# Side-chain preferences at a minibinder interface with *Qipengyuania* heme oxygenase

The target was a biliverdin-producing heme oxygenase from *Qipengyuania*, possibly a single domain of the protein. Its binding site was almost entirely helical and mixed aromatic, aliphatic and charged side chains. The starting design was a 90-residue minibinder with four helices. All structures and outcomes were computed rather than measured, with each effect inferred by comparing predicted complexes.

Target sequence: MGELVVDDEAAYAEFLQIQWHARVGVENWLQERQVEAMPPHQTDLIARDLAALRCALPDNPPAFAPSAGADPMGTVWVLAGSSLGNRSLLKRLKKTGTALPTAFLSDPRMVQFWQDLRPALERPHSMPDDQAVLMAAQATFAHFQQVAMNTRVIEPA

Starting binder: NDDDDDDDELERQSRKTAILAYLAGYAIYNGLFSEVIEAVEKMSNDEVLELVSDGLDPIEQKVYESIENGDDDDDDVDDDFQSLVDSILS

Folding the sequences together gives this model.
Amino acid sequence: MGELVVDDEAAYAEFLQIQWHARVGVENWLQERQVEAMPPHQTDLIARDLAALRCALPDNPPAFAPSAGADPMGTVWVLAGSSLGNRSLLKRLKKTGTALPTAFLSDPRMVQFWQDLRPALERPHSMPDDQAVLMAAQATFAHFQQVAMNTRVIEPA
Amino acid sequence: NDDDDDDDELERQSRKTAILAYLAGYAIYNGLFSEVIEAVEKMSNDEVLELVSDGLDPIEQKVYESIENGDDDDDDVDDDFQSLVDSILS
């Protein structure tokens, strides 16, 4: 059901590979768009964690190319907002007593960025009422979903 | 009159976006991202509003407090977060 708790190093490495594989294209796109409120880059932290797990980085991360009308603030919002759930995962992992590398999950820069960004967004209904912002957010979720599906984050039966 | 329907749908999409942004990493970690997306898409506007005000906002506040306290493990953020996900998928 929805209670799968990944207990081993392999499943955590797969999670990190999904994050890195999806975020490379997203971070590149945000850089190309020269966004005013640029979120911290996290792909180097993920790569560091994967190296500590002795895992290779996936080859050829897919490009992120949302429709021309997409406003990158929606993508910024998704990345920054996801940091809160990552903090919850960090706490879960620490309670298991597992000594895993968590530079990505523990990155305080993205949570601070979200705190600084949130007043400008007000509440989600203020900012995402702009269809261009929603378009970018939706494209970002679809990008992560496709990468996760292609990586197959499920155990064999 | 008919313009209200469009504003309601955009507001609902905005709130669903907020929910998904917050849950994305956790859902991916647990292999549940497609399931969470589908469940959130089916939520009524009332369910979305309640989830944000009663679920996500309190958890967000606890995360900020945890960071200010040096990530002490005395809080129950991960338990609250798990309960939220269970509620969405139930």

Each mutant was built on the current lead, the best design up to that point, and compared with it. Mutations always refer to the binder.

## The basic patch and the surface beneath helix 1

Where Ser66→Asp and Gln82→Glu were made together, predicted affinity was preserved. The original residues, in helices 3 and 4, had only grazed target Lys91 and Arg92, respectively, and the new acids formed salt bridges with them. Exposed ion pairs often barely repay the cost of displacing water, which may explain the tie. Neither mutation was kept.

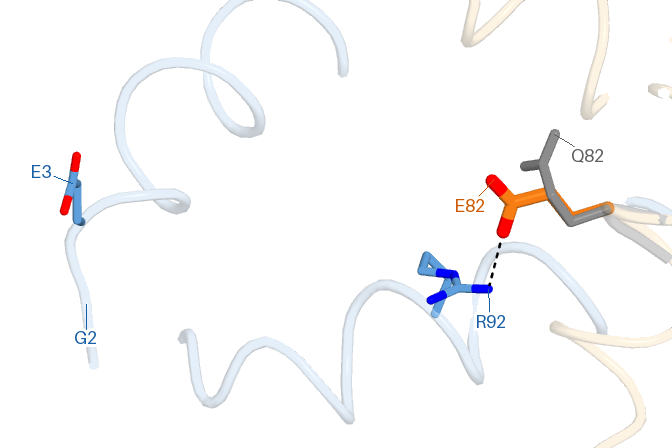
Gln82→Glu near target Arg92, with the old side chain in gray, the new one in orange and target residues in blue. These views use one predicted model apiece and draw its polar contacts as dashes; some don't hold up in repeat predictions, and the text doesn't count them.

Set against the current lead, Ala21→Leu was at a disadvantage in predicted binding. Alanine, in helix 1, had rested on target Gly81 and Phe141. Leucine reached Trp77 and Val78 but left Gly81, and the binder shifted, pulling its Thr17 off target Trp77 and Phe141. The space was probably too shallow for leucine.

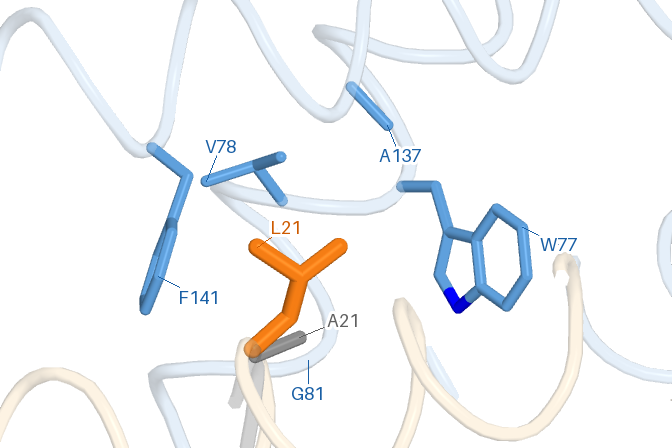
Ala21→Leu among target Trp77, Val78, Gly81 and Phe141.

The Ala21→Gly mutation severely compromised predicted affinity. The backbone hydrogen bond to target Ser82 survived, but the packing on Gly81 and Phe141 vanished. Glycine also favors helices less than alanine does, so both effects may have contributed. The position appeared to need a small side chain, and alanine stayed.

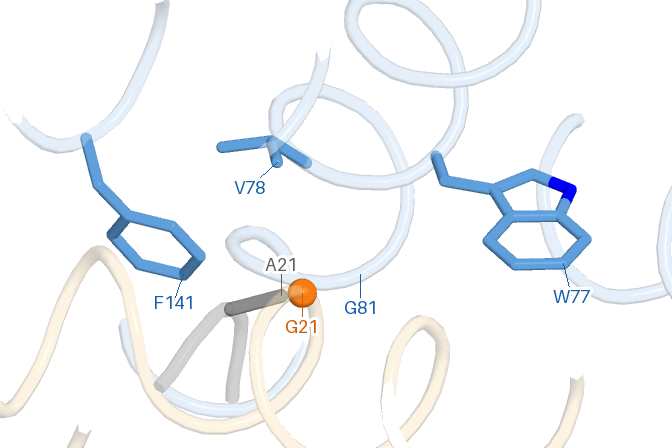
Ala21→Gly beside target Gly81 and Phe141.

For the mutant carrying Ala24→Leu and Asp78→Leu, modelled affinity increased, and it became the current lead. Ala24, in helix 1, had made no steady contact, whereas leucine packed against target Ser82 and Phe144. In helix 4, Leu78 still lay against target Lys91, Arg92 and Lys95, but lost the aspartate's salt bridges to the last two and its backbone hydrogen bond to Arg92. Added nonpolar burial plausibly outweighed these losses, although neither mutation was tested alone.

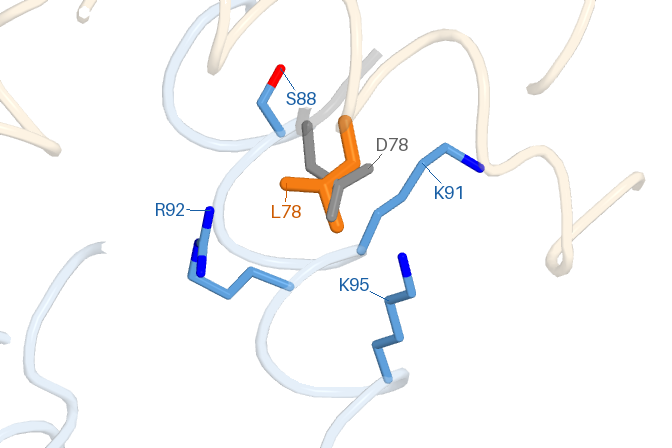
Asp78→Leu beside target Lys91, Arg92 and Lys95.

## Helices 1 and 3 and their target neighbors

Where Tyr22→Leu was made, predicted affinity slipped, and the mutation was dropped. Both side chains packed from helix 1 onto target Leu84, so the contacts did not explain the decline. The broad ring may have covered this surface better.

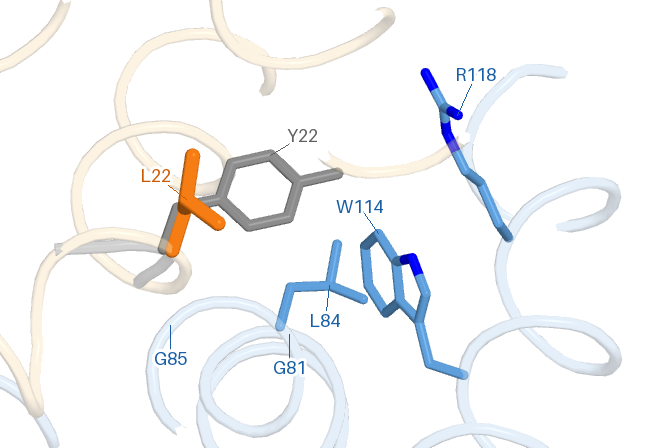
Tyr22→Leu near target Leu84, Gly85 and Trp114.

In the comparison of Ser14→Arg with the current lead, the predicted advantage went to the mutant. Serine, early in helix 1, had scarcely reached target Trp77 and Leu134. Arginine packed on Trp77, hydrogen-bonded to the backbone of Leu121 and formed a salt bridge with Asp130. Its long aliphatic stem and charged tip apparently suited a spot offering both an aromatic surface and polar partners. Arg14 was carried forward.

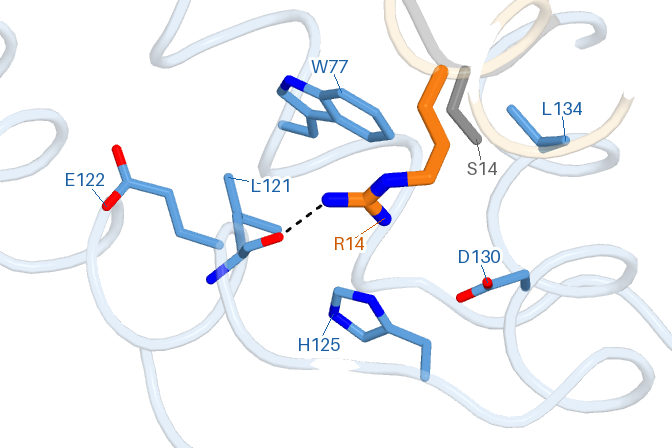
Ser14→Arg among target Trp77, Leu121 and Asp130.

The paired Ala21→Ser and Tyr26→Phe mutations left predicted affinity about the same. Serine retained the packing on target Val78 and Gly81 that alanine now made, adding Phe141 and a backbone hydrogen bond to Ser82. Position 26, also in helix 1, only brushed the target around Leu89 with either ring, suggesting that its hydroxyl mattered little. The current lead stood.

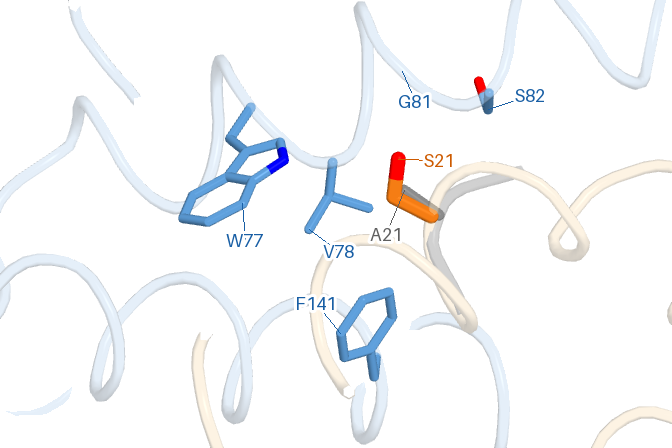
Ala21→Ser near target Val78, Gly81, Ser82 and Phe141.

With Tyr64→Phe and Glu68→Leu in helix 3, computed affinity decreased, and both were discarded. Tyrosine had packed on target Val111, Trp114 and Gln115 and hydrogen-bonded to Trp114, while phenylalanine kept only Gln115. Position 68 made no steady contact before or after. The hydroxyl may therefore have held the ring in place, though an indirect effect of Leu68 could not be excluded.

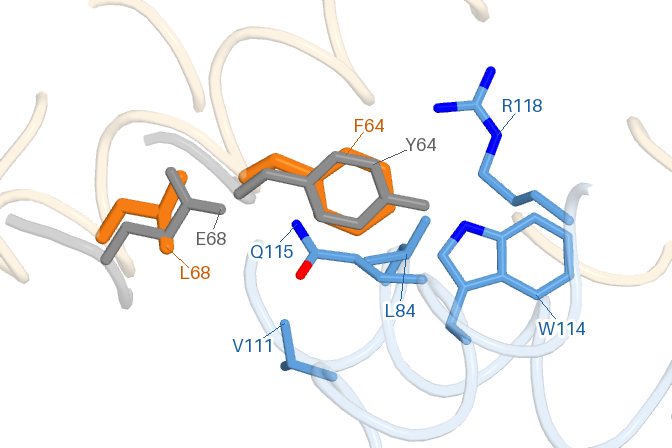
Tyr64→Phe and Glu68→Leu, with target Val111, Trp114 and Gln115.

Where Gln13→Phe and Leu20→Phe were introduced into helix 1, predicted affinity fell sharply. Phe13 extended the glutamine's contact with target Leu134 to Met127 and Gln131, and Phe20 packed on target Phe141 as leucine had. The added contacts did not account for the loss, though the rigid rings may have fitted poorly. Neither was retained.

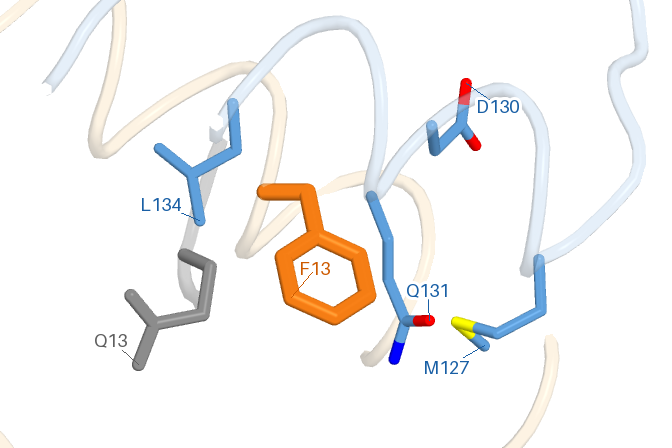
Gln13→Phe beside target Met127, Gln131 and Leu134.

## Around the target's Gly81–Leu89 stretch

Gly25→Val tied with the current lead in predicted binding and was not adopted. Glycine, in helix 1, had lain loosely near target Phe15, Gln19, Asn86 and Leu89. Valine packed on Phe15, Ser82, Gly85 and Asn86. There was evidently room for a side chain, but a nonpolar one could offer the polar neighbors no hydrogen bonds.

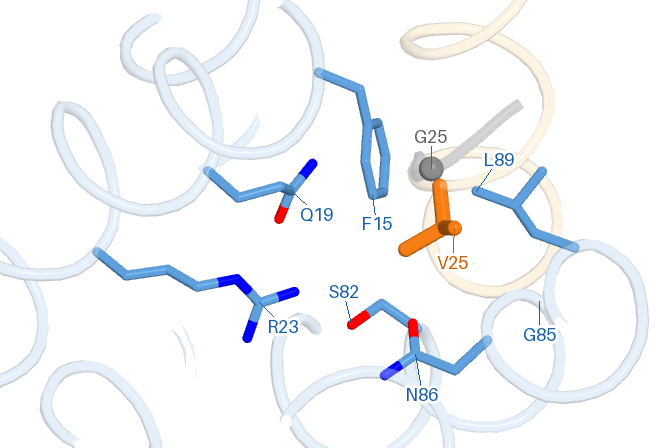
Gly25→Val among target Phe15, Ser82, Gly85 and Asn86.

The Ala21→Ser mutation, made alone, preserved predicted affinity. Serine stayed against target Gly81, although this time it lost Val78. Its tolerance with or without Phe26 supported the view that size mattered more than polarity here. Alanine remained in the current lead.

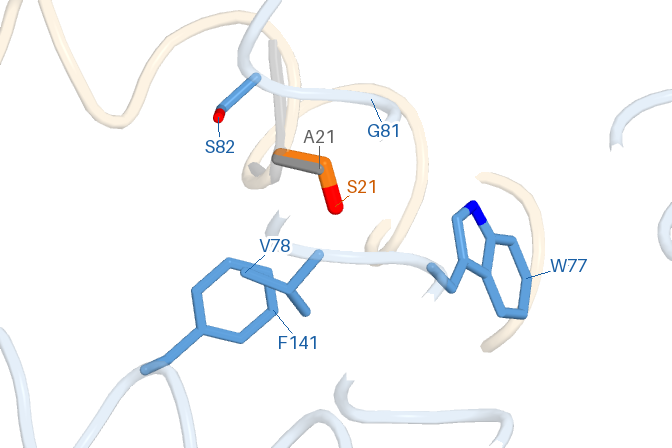
Ala21→Ser beside target Val78 and Gly81.

For the mutant combining Tyr22→Val and Ser66→Val, predicted affinity dropped, and neither was kept. In the current lead, Tyr22 packed on target Leu84 and Gly85 and hydrogen-bonded to Ser88, whereas valine reached only Leu84. Position 66 remained marginal to target Lys91. Given the earlier leucine result, losing the tyrosine was the likelier cause, although valine's modest helix propensity could have mattered at either position.

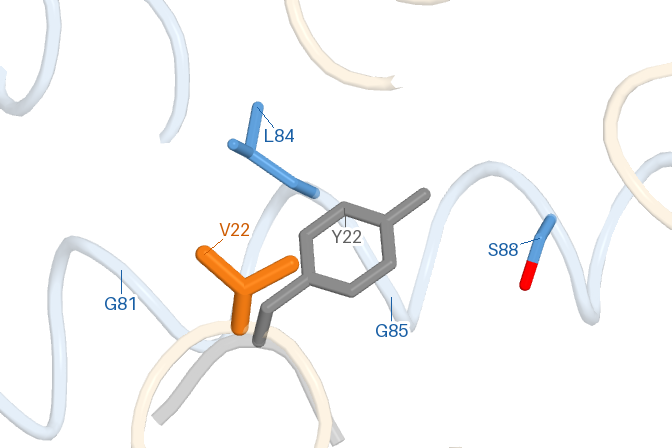
Tyr22→Val near target Leu84, Gly85 and Ser88.

Where Thr17→Trp and Tyr26→Trp were made in helix 1, modelled affinity declined. Threonine had packed on target Trp77 and Phe141. Its replacement left Trp77 and spread across Leu134, Ala137, Gln138 and Phe141, while Trp26 settled more firmly on target Leu89. Wider contact again brought no benefit, perhaps because the bulky rings disturbed the seating of the helix. Both mutations were dropped.

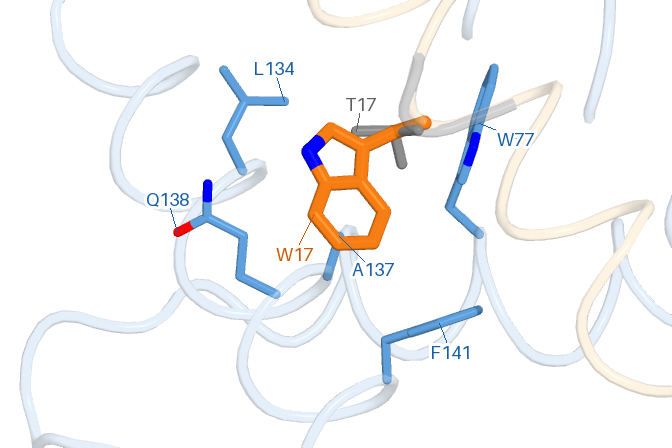
Thr17→Trp among target Trp77, Leu134, Ala137, Gln138 and Phe141.

Between the Gly25→Asn, Val77→Ile mutant and the current lead, predicted binding favored the mutant, which became the new lead. Asn25 packed on target Phe15 and Ser82, as valine had, and also hydrogen-bonded to Gln19, Arg23, Asn86 and the Ser82 backbone. An amide both donates and accepts hydrogen bonds, which plausibly suited this polar pocket. In helix 4, Ile77 packed on target Arg87 and Ser88, where valine had only skimmed Ser88 and Lys91. The gain could not be assigned to either mutation alone.

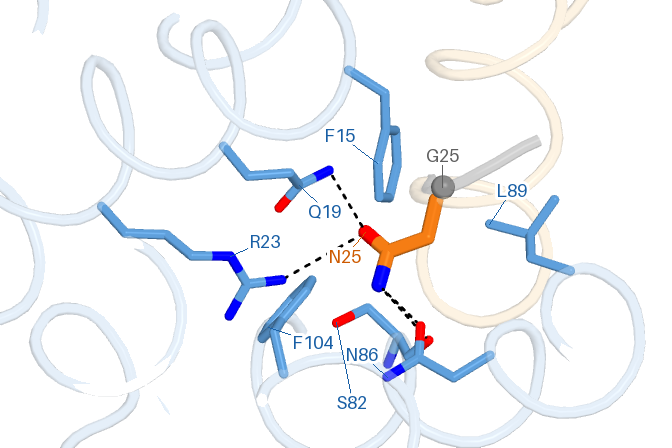
Gly25→Asn among target Phe15, Gln19, Arg23, Ser82 and Asn86.

The Ile67→Val mutation left expected affinity essentially unchanged. Both residues packed from helix 3 onto target Arg87 and Val111, so the extra carbon of isoleucine seemed dispensable. The current lead was retained.

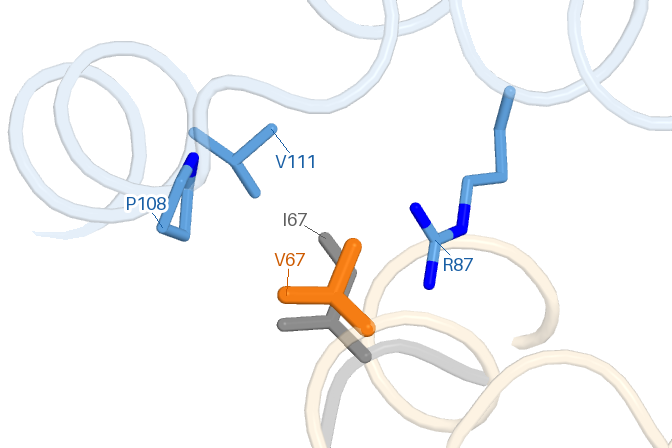
Ile67→Val beside target Arg87 and Val111.

## The interface as a whole

The best design carried Ser14→Arg, Ala24→Leu, Gly25→Asn, Val77→Ile and Asp78→Leu. It was predicted to bind far better than the starting design, and its interface was modelled with confidence.

Final binder: NDDDDDDDELERQRRKTAILAYLLNYAIYNGLFSEVIEAVEKMSNDEVLELVSDGLDPIEQKVYESIENGDDDDDDILDDFQSLVDSILS

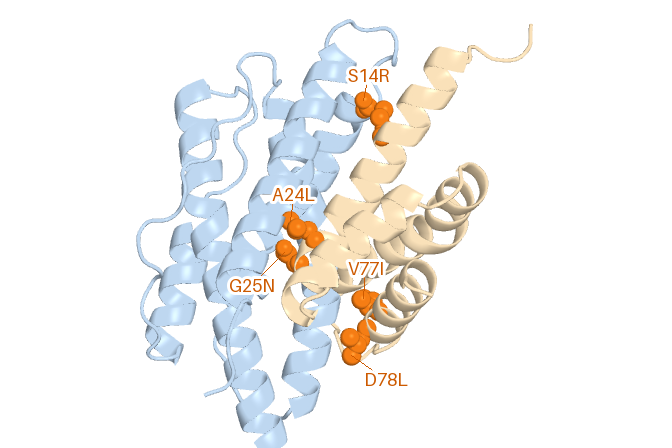
The final complex, with the target in pale blue, the binder in pale orange and side chains that differ from the start as orange spheres.

Helix 1 carried much of the interface. The predictions favored arginine at binder position 14, spanning target Trp77 and Asp130, a small alanine or serine at 21, and tyrosine at 22 over target Leu84. As members of pairs, leucine at 24 against target Phe144 and asparagine at 25 in the polar pocket were also favored. Binder Ile28 and Tyr29 covered target Phe15 but were never varied.

Elsewhere, the predictions supported keeping Tyr64 against target Trp114 and either isoleucine or valine at 67. The favored pairs also placed aliphatic side chains at 77 and 78, along the target's Arg87–Arg92 stretch, whereas extra salt bridges to its basic patch brought no evident gain. The changes to avoid were glycine or leucine at 21, aliphatic replacements for Tyr22, and the paired large aromatics at 13 and 20 or at 17 and 26.